# Minibinder edits against an archaeal NUDIX hydrolase

Target, an archaeal NUDIX hydrolase: METTRHFTATVYIVESGAVALHHHDRLGIQVPPGGHVDRDELPHEAGLREVDEETGLDATLLDDTEPVDAPAGRVLPQPRHQMLYDIDVHGDGKVSHQHIDHVYYARVGTREIDPAGDDEADPSAWAWYDRSELRDSELDPDTVQLALEAINAAEPATGGYSGASGSDSPSSD

Starting binder, 77 residues: RRREFRNVREVVFEAYDTYKEQGEEEGEEILREFLKENGLESNTEYFIARLREAAETGSKELVKSALWQLARILRFR

This is the structural model for those sequences.
Amino acid sequence: METTRHFTATVYIVESGAVALHHHDRLGIQVPPGGHVDRDELPHEAGLREVDEETGLDATLLDDTEPVDAPAGRVLPQPRHQMLYDIDVHGDGKVSHQHIDHVYYARVGTREIDPAGDDEADPSAWAWYDRSELRDSELDPDTVQLALEAINAAEPATGGYSGASGSDSPSSD
Amino acid sequence: RRREFRNVREVVFEAYDTYKEQGEEEGEEILREFLKENGLESNTEYFIARLREAAETGSKELVKSALWQLARILRFR
């Protein structure tokens, strides 16, 4: 039995130390923006498209990808993770279909959700979770871990202190 | 709203609770019907086995694991 695969993209969007997740009515769980990578689409483009459709927010990828001099090609924004998910799993445990999910982190400039798509979750289904809310949540463990990583990645390089003088101790919450 | 609303989380926990309270057949039928309604007939025996293991061991962690897997499948189908 062959195992077929296709790509998905997921984006954790951050604003002022919080990540947006929405209650997915059909699933009954909280999820970040994301969806399938279309046939003629690149994974990071799919991620940004899903953010726009689902939230209406203009997202800027947190992209640390090193440049590559490639006359016949170009480097793409590197996902922070690639996750493999079993999608079609049979009674004998054989897997015939999988998703390769490309996980990105991004900043947005506002928390005002106004979906650009027509059949998207109502803005009231969205909530912004800070670190403490994530740690105290009943969310999927990987969602918590990835959302916390996104918050960390979105902090300014001097996030724990400013200028030549220190701020509060990094070990205090 | 036009029909009874049943999300993945509700169905999985109802199947688990029903299995434990009323028996294997009753619990499994809930999940079988849901999987059929959502075009997941090829996955049925796999998820029935996941439900059976969770219910017979009394493991809410296994129920949640099955929920997350099924939710991902349906989200990105």

The site ran from the target's Asp25–Gly35 stretch to its Tyr85–Val89 strand and the region around Asp140. The binder met it mainly with helix 4, flanked by helix 3 and the start of helix 1. All structures and outcomes here came from computer prediction, and none was measured in a laboratory.

Each design applied its edits to the template, meaning the best binder so far, and was compared with it. Edits became part of the template only where stated.

## Helices 1 and 4 around target Leu27

The first design carried Arg9His in helix 1, where the arginine had made a backbone-to-backbone hydrogen bond with target Leu27 and rested against Gly28. Predicted engagement of the target persisted essentially unchanged. Histidine kept both contacts, and binder Trp68 gained a hydrogen bond to target Asp140. A bond between backbones probably depended little on the side chain.

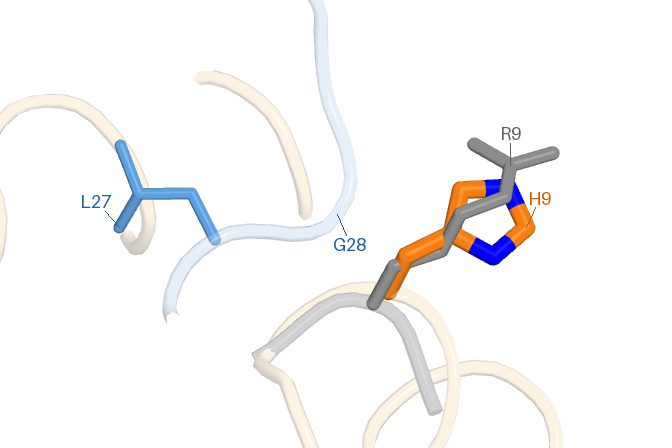
Arg9His beside target Leu27 and Gly28, with the old side chain in gray, the new one in orange and target residues in blue. These views use one predicted model apiece and draw its polar contacts as dashes; a bond that most other predictions lack is treated as absent in the text.

Ala71Met replaced a helix 4 alanine that had nestled against target Leu27 and Ile29. As a result of the edit, predicted affinity decreased sharply. The binder could no longer be placed with confidence, suggesting that this close hydrophobic fit had no room for methionine.

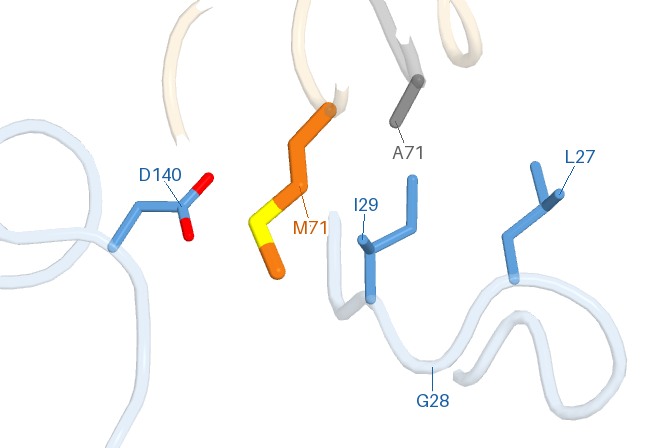
Ala71Met with target Leu27, Gly28, Ile29 and Asp140.

Arg75Lys and Phe76Met came together in helix 4. The arginine had lain along target Leu27 and Val31 and hydrogen-bonded to the Pro32 backbone, while the phenylalanine had covered Gly34, Gly35 and His99. This form of the binder was predicted to grip the target less tightly. Lysine kept the hydrophobic contacts but lost the bond, and methionine left the glycines, touching target Thr8 and His99. Either change could have been responsible.

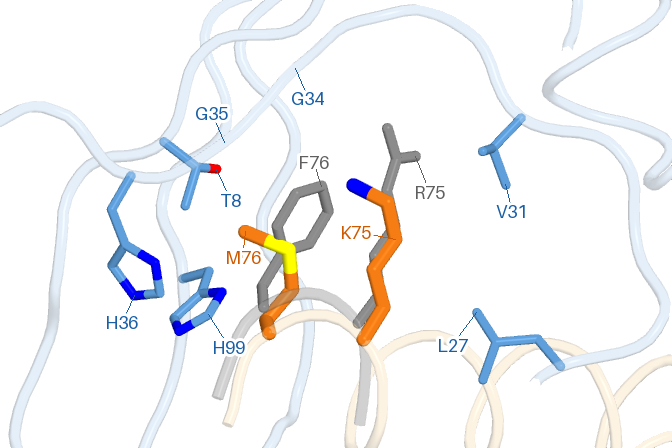
Arg75Lys and Phe76Met with target Thr8, Leu27, Val31, Gly34, Gly35, His36 and His99.

Arg75Val changed only the arginine that had spanned target Leu27, Val31 and Pro32. Modelled engagement by this variant waned greatly, and no reliable bound arrangement emerged. Valine likely failed because it offered neither arginine's reach nor a side-chain hydrogen-bond donor.

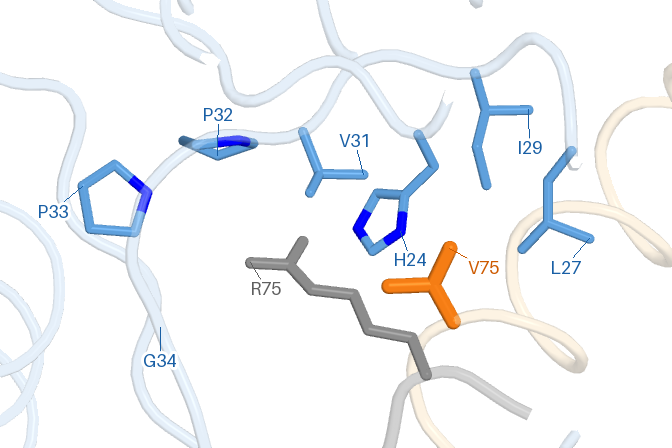
Arg75Val with target residues including Leu27, Val31 and Pro32.

## The faces toward target Asp140 and Arg26

Trp68Tyr altered the helix 4 ring that had leaned on target Ile29 and Asp140. With this edit, computed affinity held. Tyrosine kept both contacts and added a hydrogen bond to the Asp140 backbone, while binder Asn43 moved its bond from the backbone of target Ile87 to that of Val89. A single ring was apparently enough for this surface.

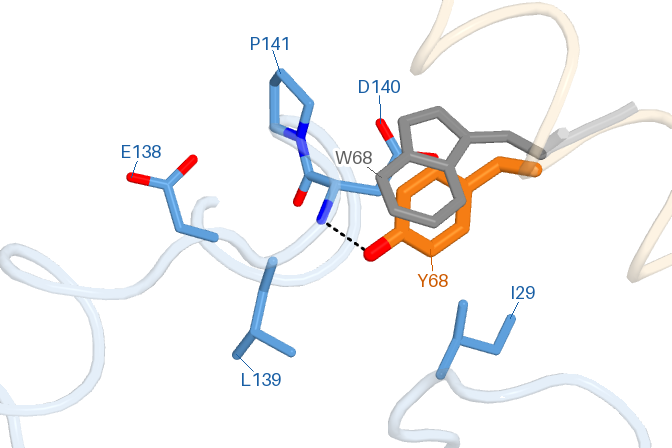
Trp68Tyr with target Ile29 and Glu138 through Pro141.

Asn7Thr lay in the loop before helix 1, where asparagine had touched target Arg26, Leu27 and Gly28. The Thr7 form was expected to grip the target about as tightly as the template. Threonine met the same residues, and binder Asn43 again switched to target Val89. One small polar side chain seemed as suitable as the other.

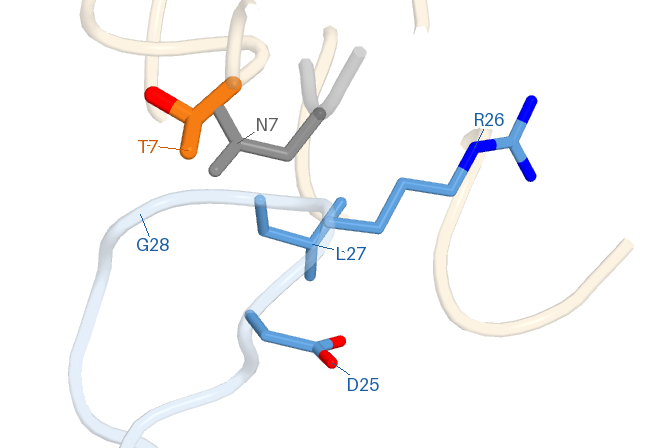
Asn7Thr with target Asp25 through Gly28.

Val8Phe enlarged a helix 1 residue that had contacted target Leu27 and formed a backbone-to-backbone hydrogen bond with Arg26. Predicted engagement waned severely. Phenylalanine kept both interactions and also pressed on Arg26, but binder Arg75 lost contact with target Leu27. The bulky ring may have disturbed the fit around that leucine.

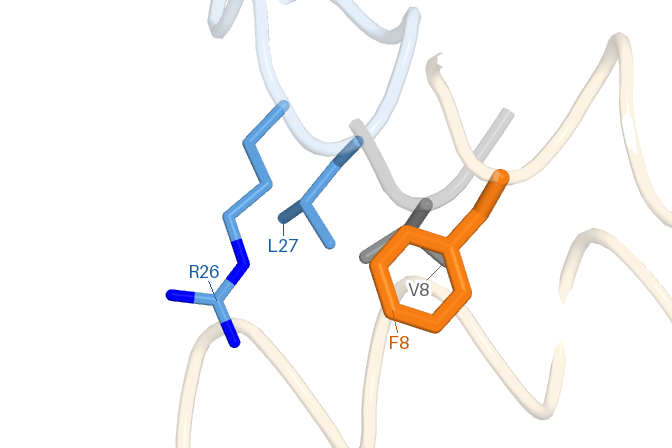
Val8Phe with target Arg26 and Leu27.

The next design paired Trp68Tyr with Arg75Ile, replacing the tryptophan on target Ile29 and Asp140 and the arginine on Leu27, Val31 and Pro32. As a result, predicted affinity fell steeply, and the placement of the binder became uncertain. Since Trp68Tyr alone had been neutral, the isoleucine was the likelier cause.

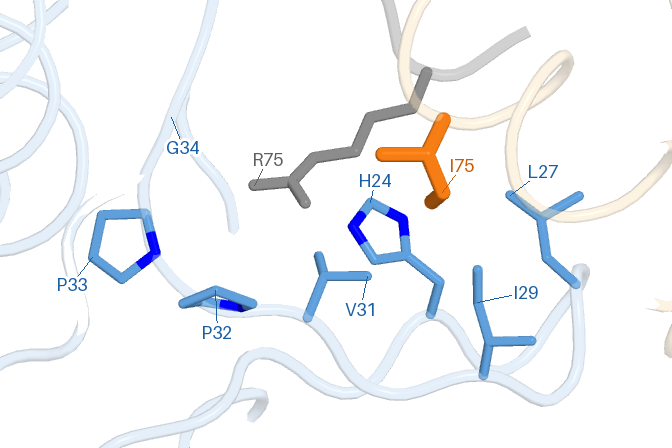
Arg75Ile with target residues including Leu27, Val31 and Pro32.

Trp68Phe was combined with Arg77Gln. The tryptophan had sat against target Ile29 and Asp140, and the terminal arginine had made no lasting target contact. This form was predicted to grip the target more tightly, and it became the template. Phenylalanine kept the old contacts and added target Leu139, while glutamine stayed unengaged. Binder Arg72 also reached target Ile87, and binder Phe76 reached target His36. The compact, nonpolar ring may have seated helix 4 better, but neither edit was tested alone.

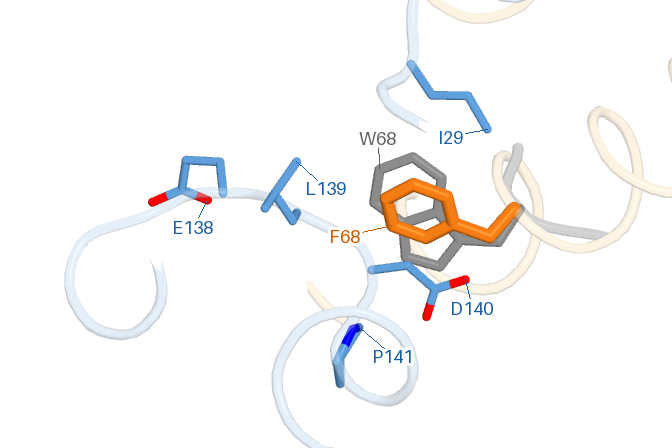
Trp68Phe with target Ile29 and Glu138 through Pro141.

Asn7Thr was applied to this template, whose asparagine still touched target Arg26, Leu27 and Gly28. Modelled engagement stayed about the same. Threonine let go of Leu27, and the backbone of binder Leu74 gained a hydrogen bond to target Arg26. Position 7 again appeared tolerant of the exchange.

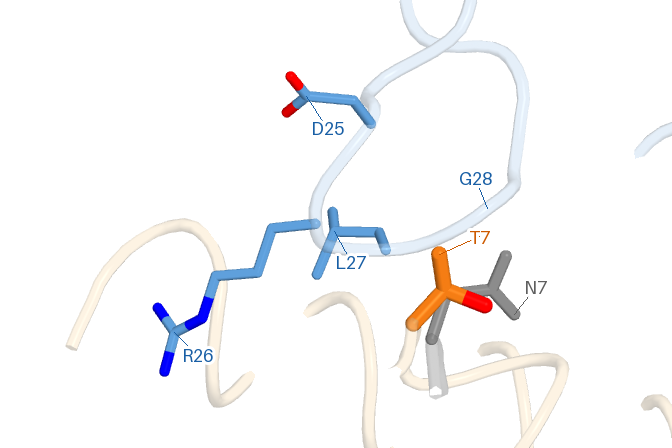
Asn7Thr with target Asp25 through Gly28.

## Helix 4 between target Pro32 and Asp86

Arg75Ile, on its own, replaced the arginine lying over target Leu27 and Val31 and bonded to Pro32. As a result, expected affinity decreased greatly. Isoleucine touched target His24, Leu27 and Val31 but could not make the bond. Binder Arg72 lost target Ile87, and binder Phe76 traded target Gly34 for Thr8. Hydrophobic contact, even with binder Leu74 now on target Leu27, apparently could not replace arginine's polar anchor.

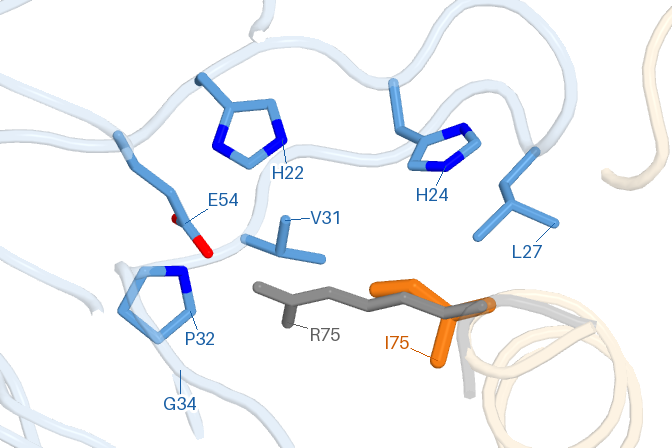
Arg75Ile with target residues including His24, Leu27, Val31 and Pro32.

Gln69His changed a helix 4 glutamine that had only grazed target Asp86 and Val89. The His69 form was predicted to grip the target more tightly and was adopted as the template. Histidine hydrogen-bonded to the Asp86 backbone, binder Phe68 extended to target Pro141, and the backbone of binder Leu74 bonded to target Arg26. The more rigid ring plausibly held a polar group where the target strand could use it.

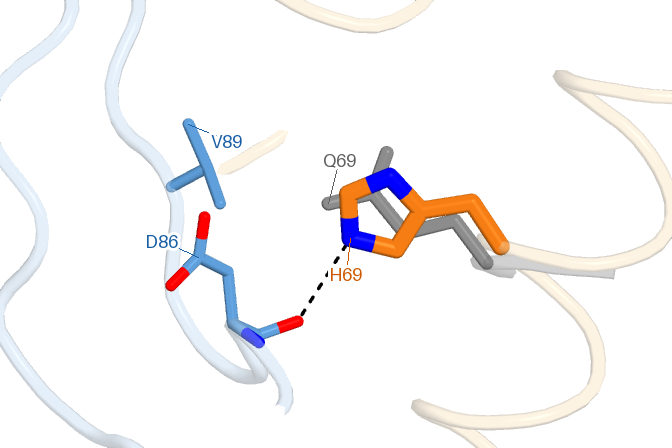
Gln69His with target Asp86 and Val89.

## The rims at target Arg26 and Val89

Phe5Glu put an acid in the binder's N-terminal loop, where phenylalanine had rested on target Arg26 in this template. Computed engagement persisted with little change. Glutamate found no stable partner, despite the arginine's opposite charge, so the ring's contact had probably contributed little.

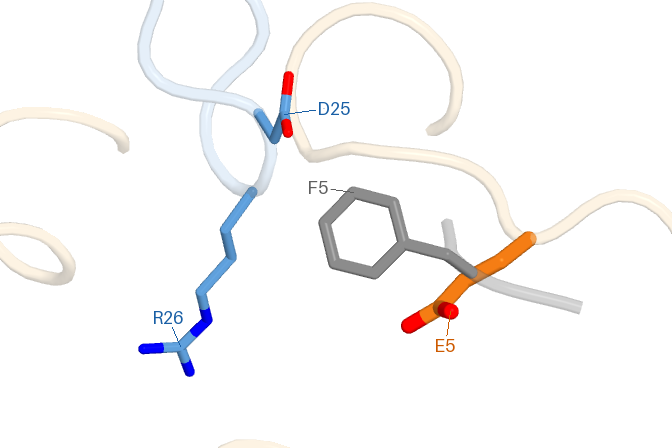
Phe5Glu with target Asp25 and Arg26.

Tyr46Trp enlarged the helix 3 ring that had lain against target Val89. With this edit, predicted affinity decreased. Tryptophan kept Val89 and also reached target Gly93, so the contacts did not explain the loss.

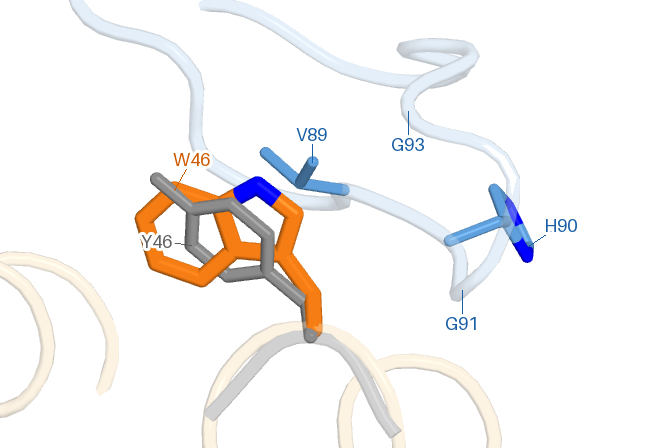
Tyr46Trp with target Val89, His90, Gly91 and Gly93.

Leu74Val shortened a helix 4 residue whose link to the target had been a hydrogen bond from its backbone to Arg26. The Val74 form was modelled as gripping the target more tightly, and it became the template. Valine lay against target Arg26 and Leu27, without that bond. The shorter hydrophobic side chain may have fitted more snugly against this loop.

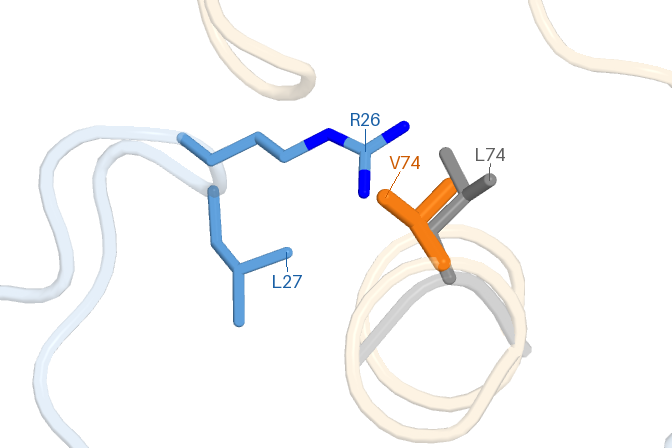
Leu74Val with target Arg26 and Leu27.

Phe5Glu was made in this template too, where the phenylalanine had no consistent target contact. Predicted engagement remained much as it was. Glutamate had none either, although binder Gln77 gained a hydrogen bond to target Arg26. Position 5 seemed to lie outside the working interface.

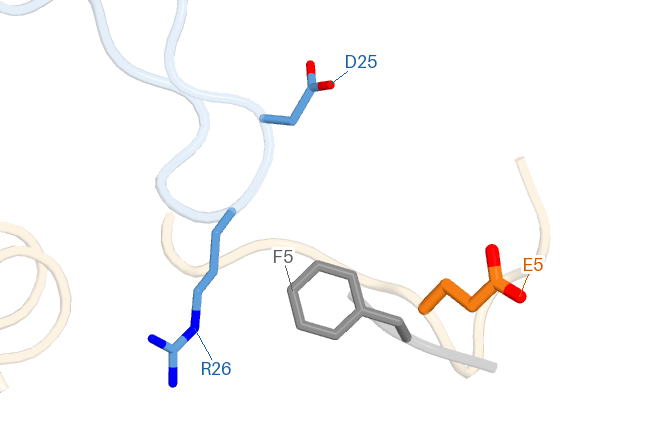
Phe5Glu with target Asp25 and Arg26.

## Helix 4 over target Val31 and Pro32

Arg75Val replaced the arginine that still contacted target Leu27 and Val31 and bonded to Pro32. As a result, predicted affinity decreased sharply. Valine reached only Leu27, and the hydrogen bonds from binder Ser42 and Asn43 to target Asp88 and Ile87 disappeared. Losing the anchor at position 75 may have loosened the interface as far away as helix 3.

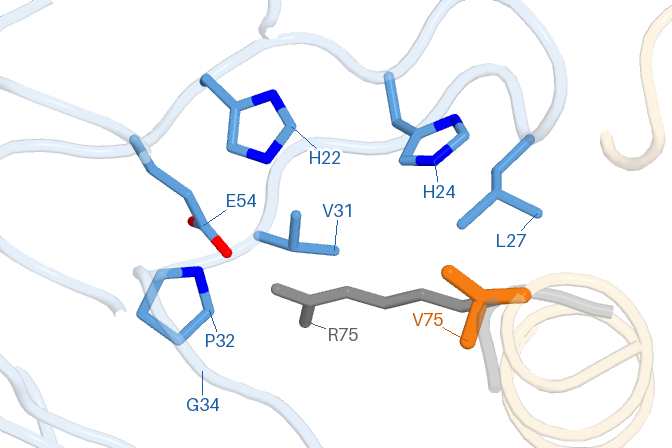
Arg75Val with target residues including Leu27, Val31 and Pro32.

## What the target wants from a binder

The best design carried Trp68Phe, Gln69His, Leu74Val and Arg77Gln. It was predicted to bind far better than the starting binder, with a confidently modelled interface.

Final binder: RRREFRNVREVVFEAYDTYKEQGEEEGEEILREFLKENGLESNTEYFIARLREAAETGSKELVKSALFHLARIVRFQ

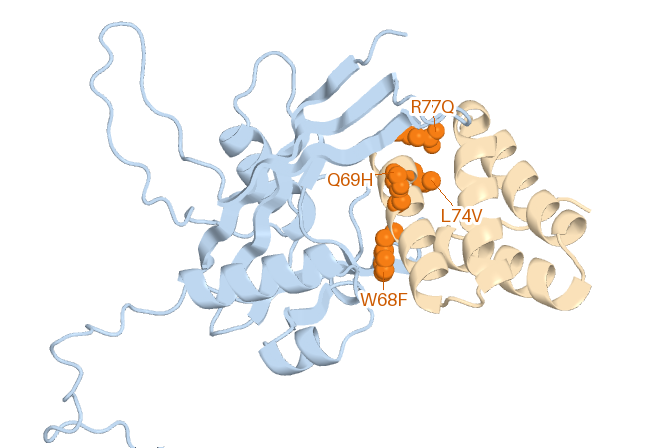
The final complex, with the target in pale blue, the binder in pale orange and side chains that differ from the start as orange spheres.

The predictions favored an interface carried by helix 4, with arginine at binder position 75 lying across target Leu27 and Val31 and bonding to the Pro32 backbone. Around target Leu27 they favored compact hydrophobic residues: the binder's Val8, Ala71 and Val74. Histidine suited position 69, facing the backbone of target Asp86. Every residue tried at 68 was aromatic, and the best design had phenylalanine there, against target Ile29 and Leu139 through Pro141.

That design also retained binder Arg72 on target Tyr85 and Ile87, Phe76 on target Gly35, His36 and His99, and the backbone bonds from binder positions 8 and 9 to target Arg26 and Leu27. Binder positions 5, 7 and 9 tolerated the edits tried. The predictions argued against extra bulk at 8, 46 and 71, against pairing Lys75 with Met76, and strongly against trading Arg75 for a short, branched hydrophobic side chain.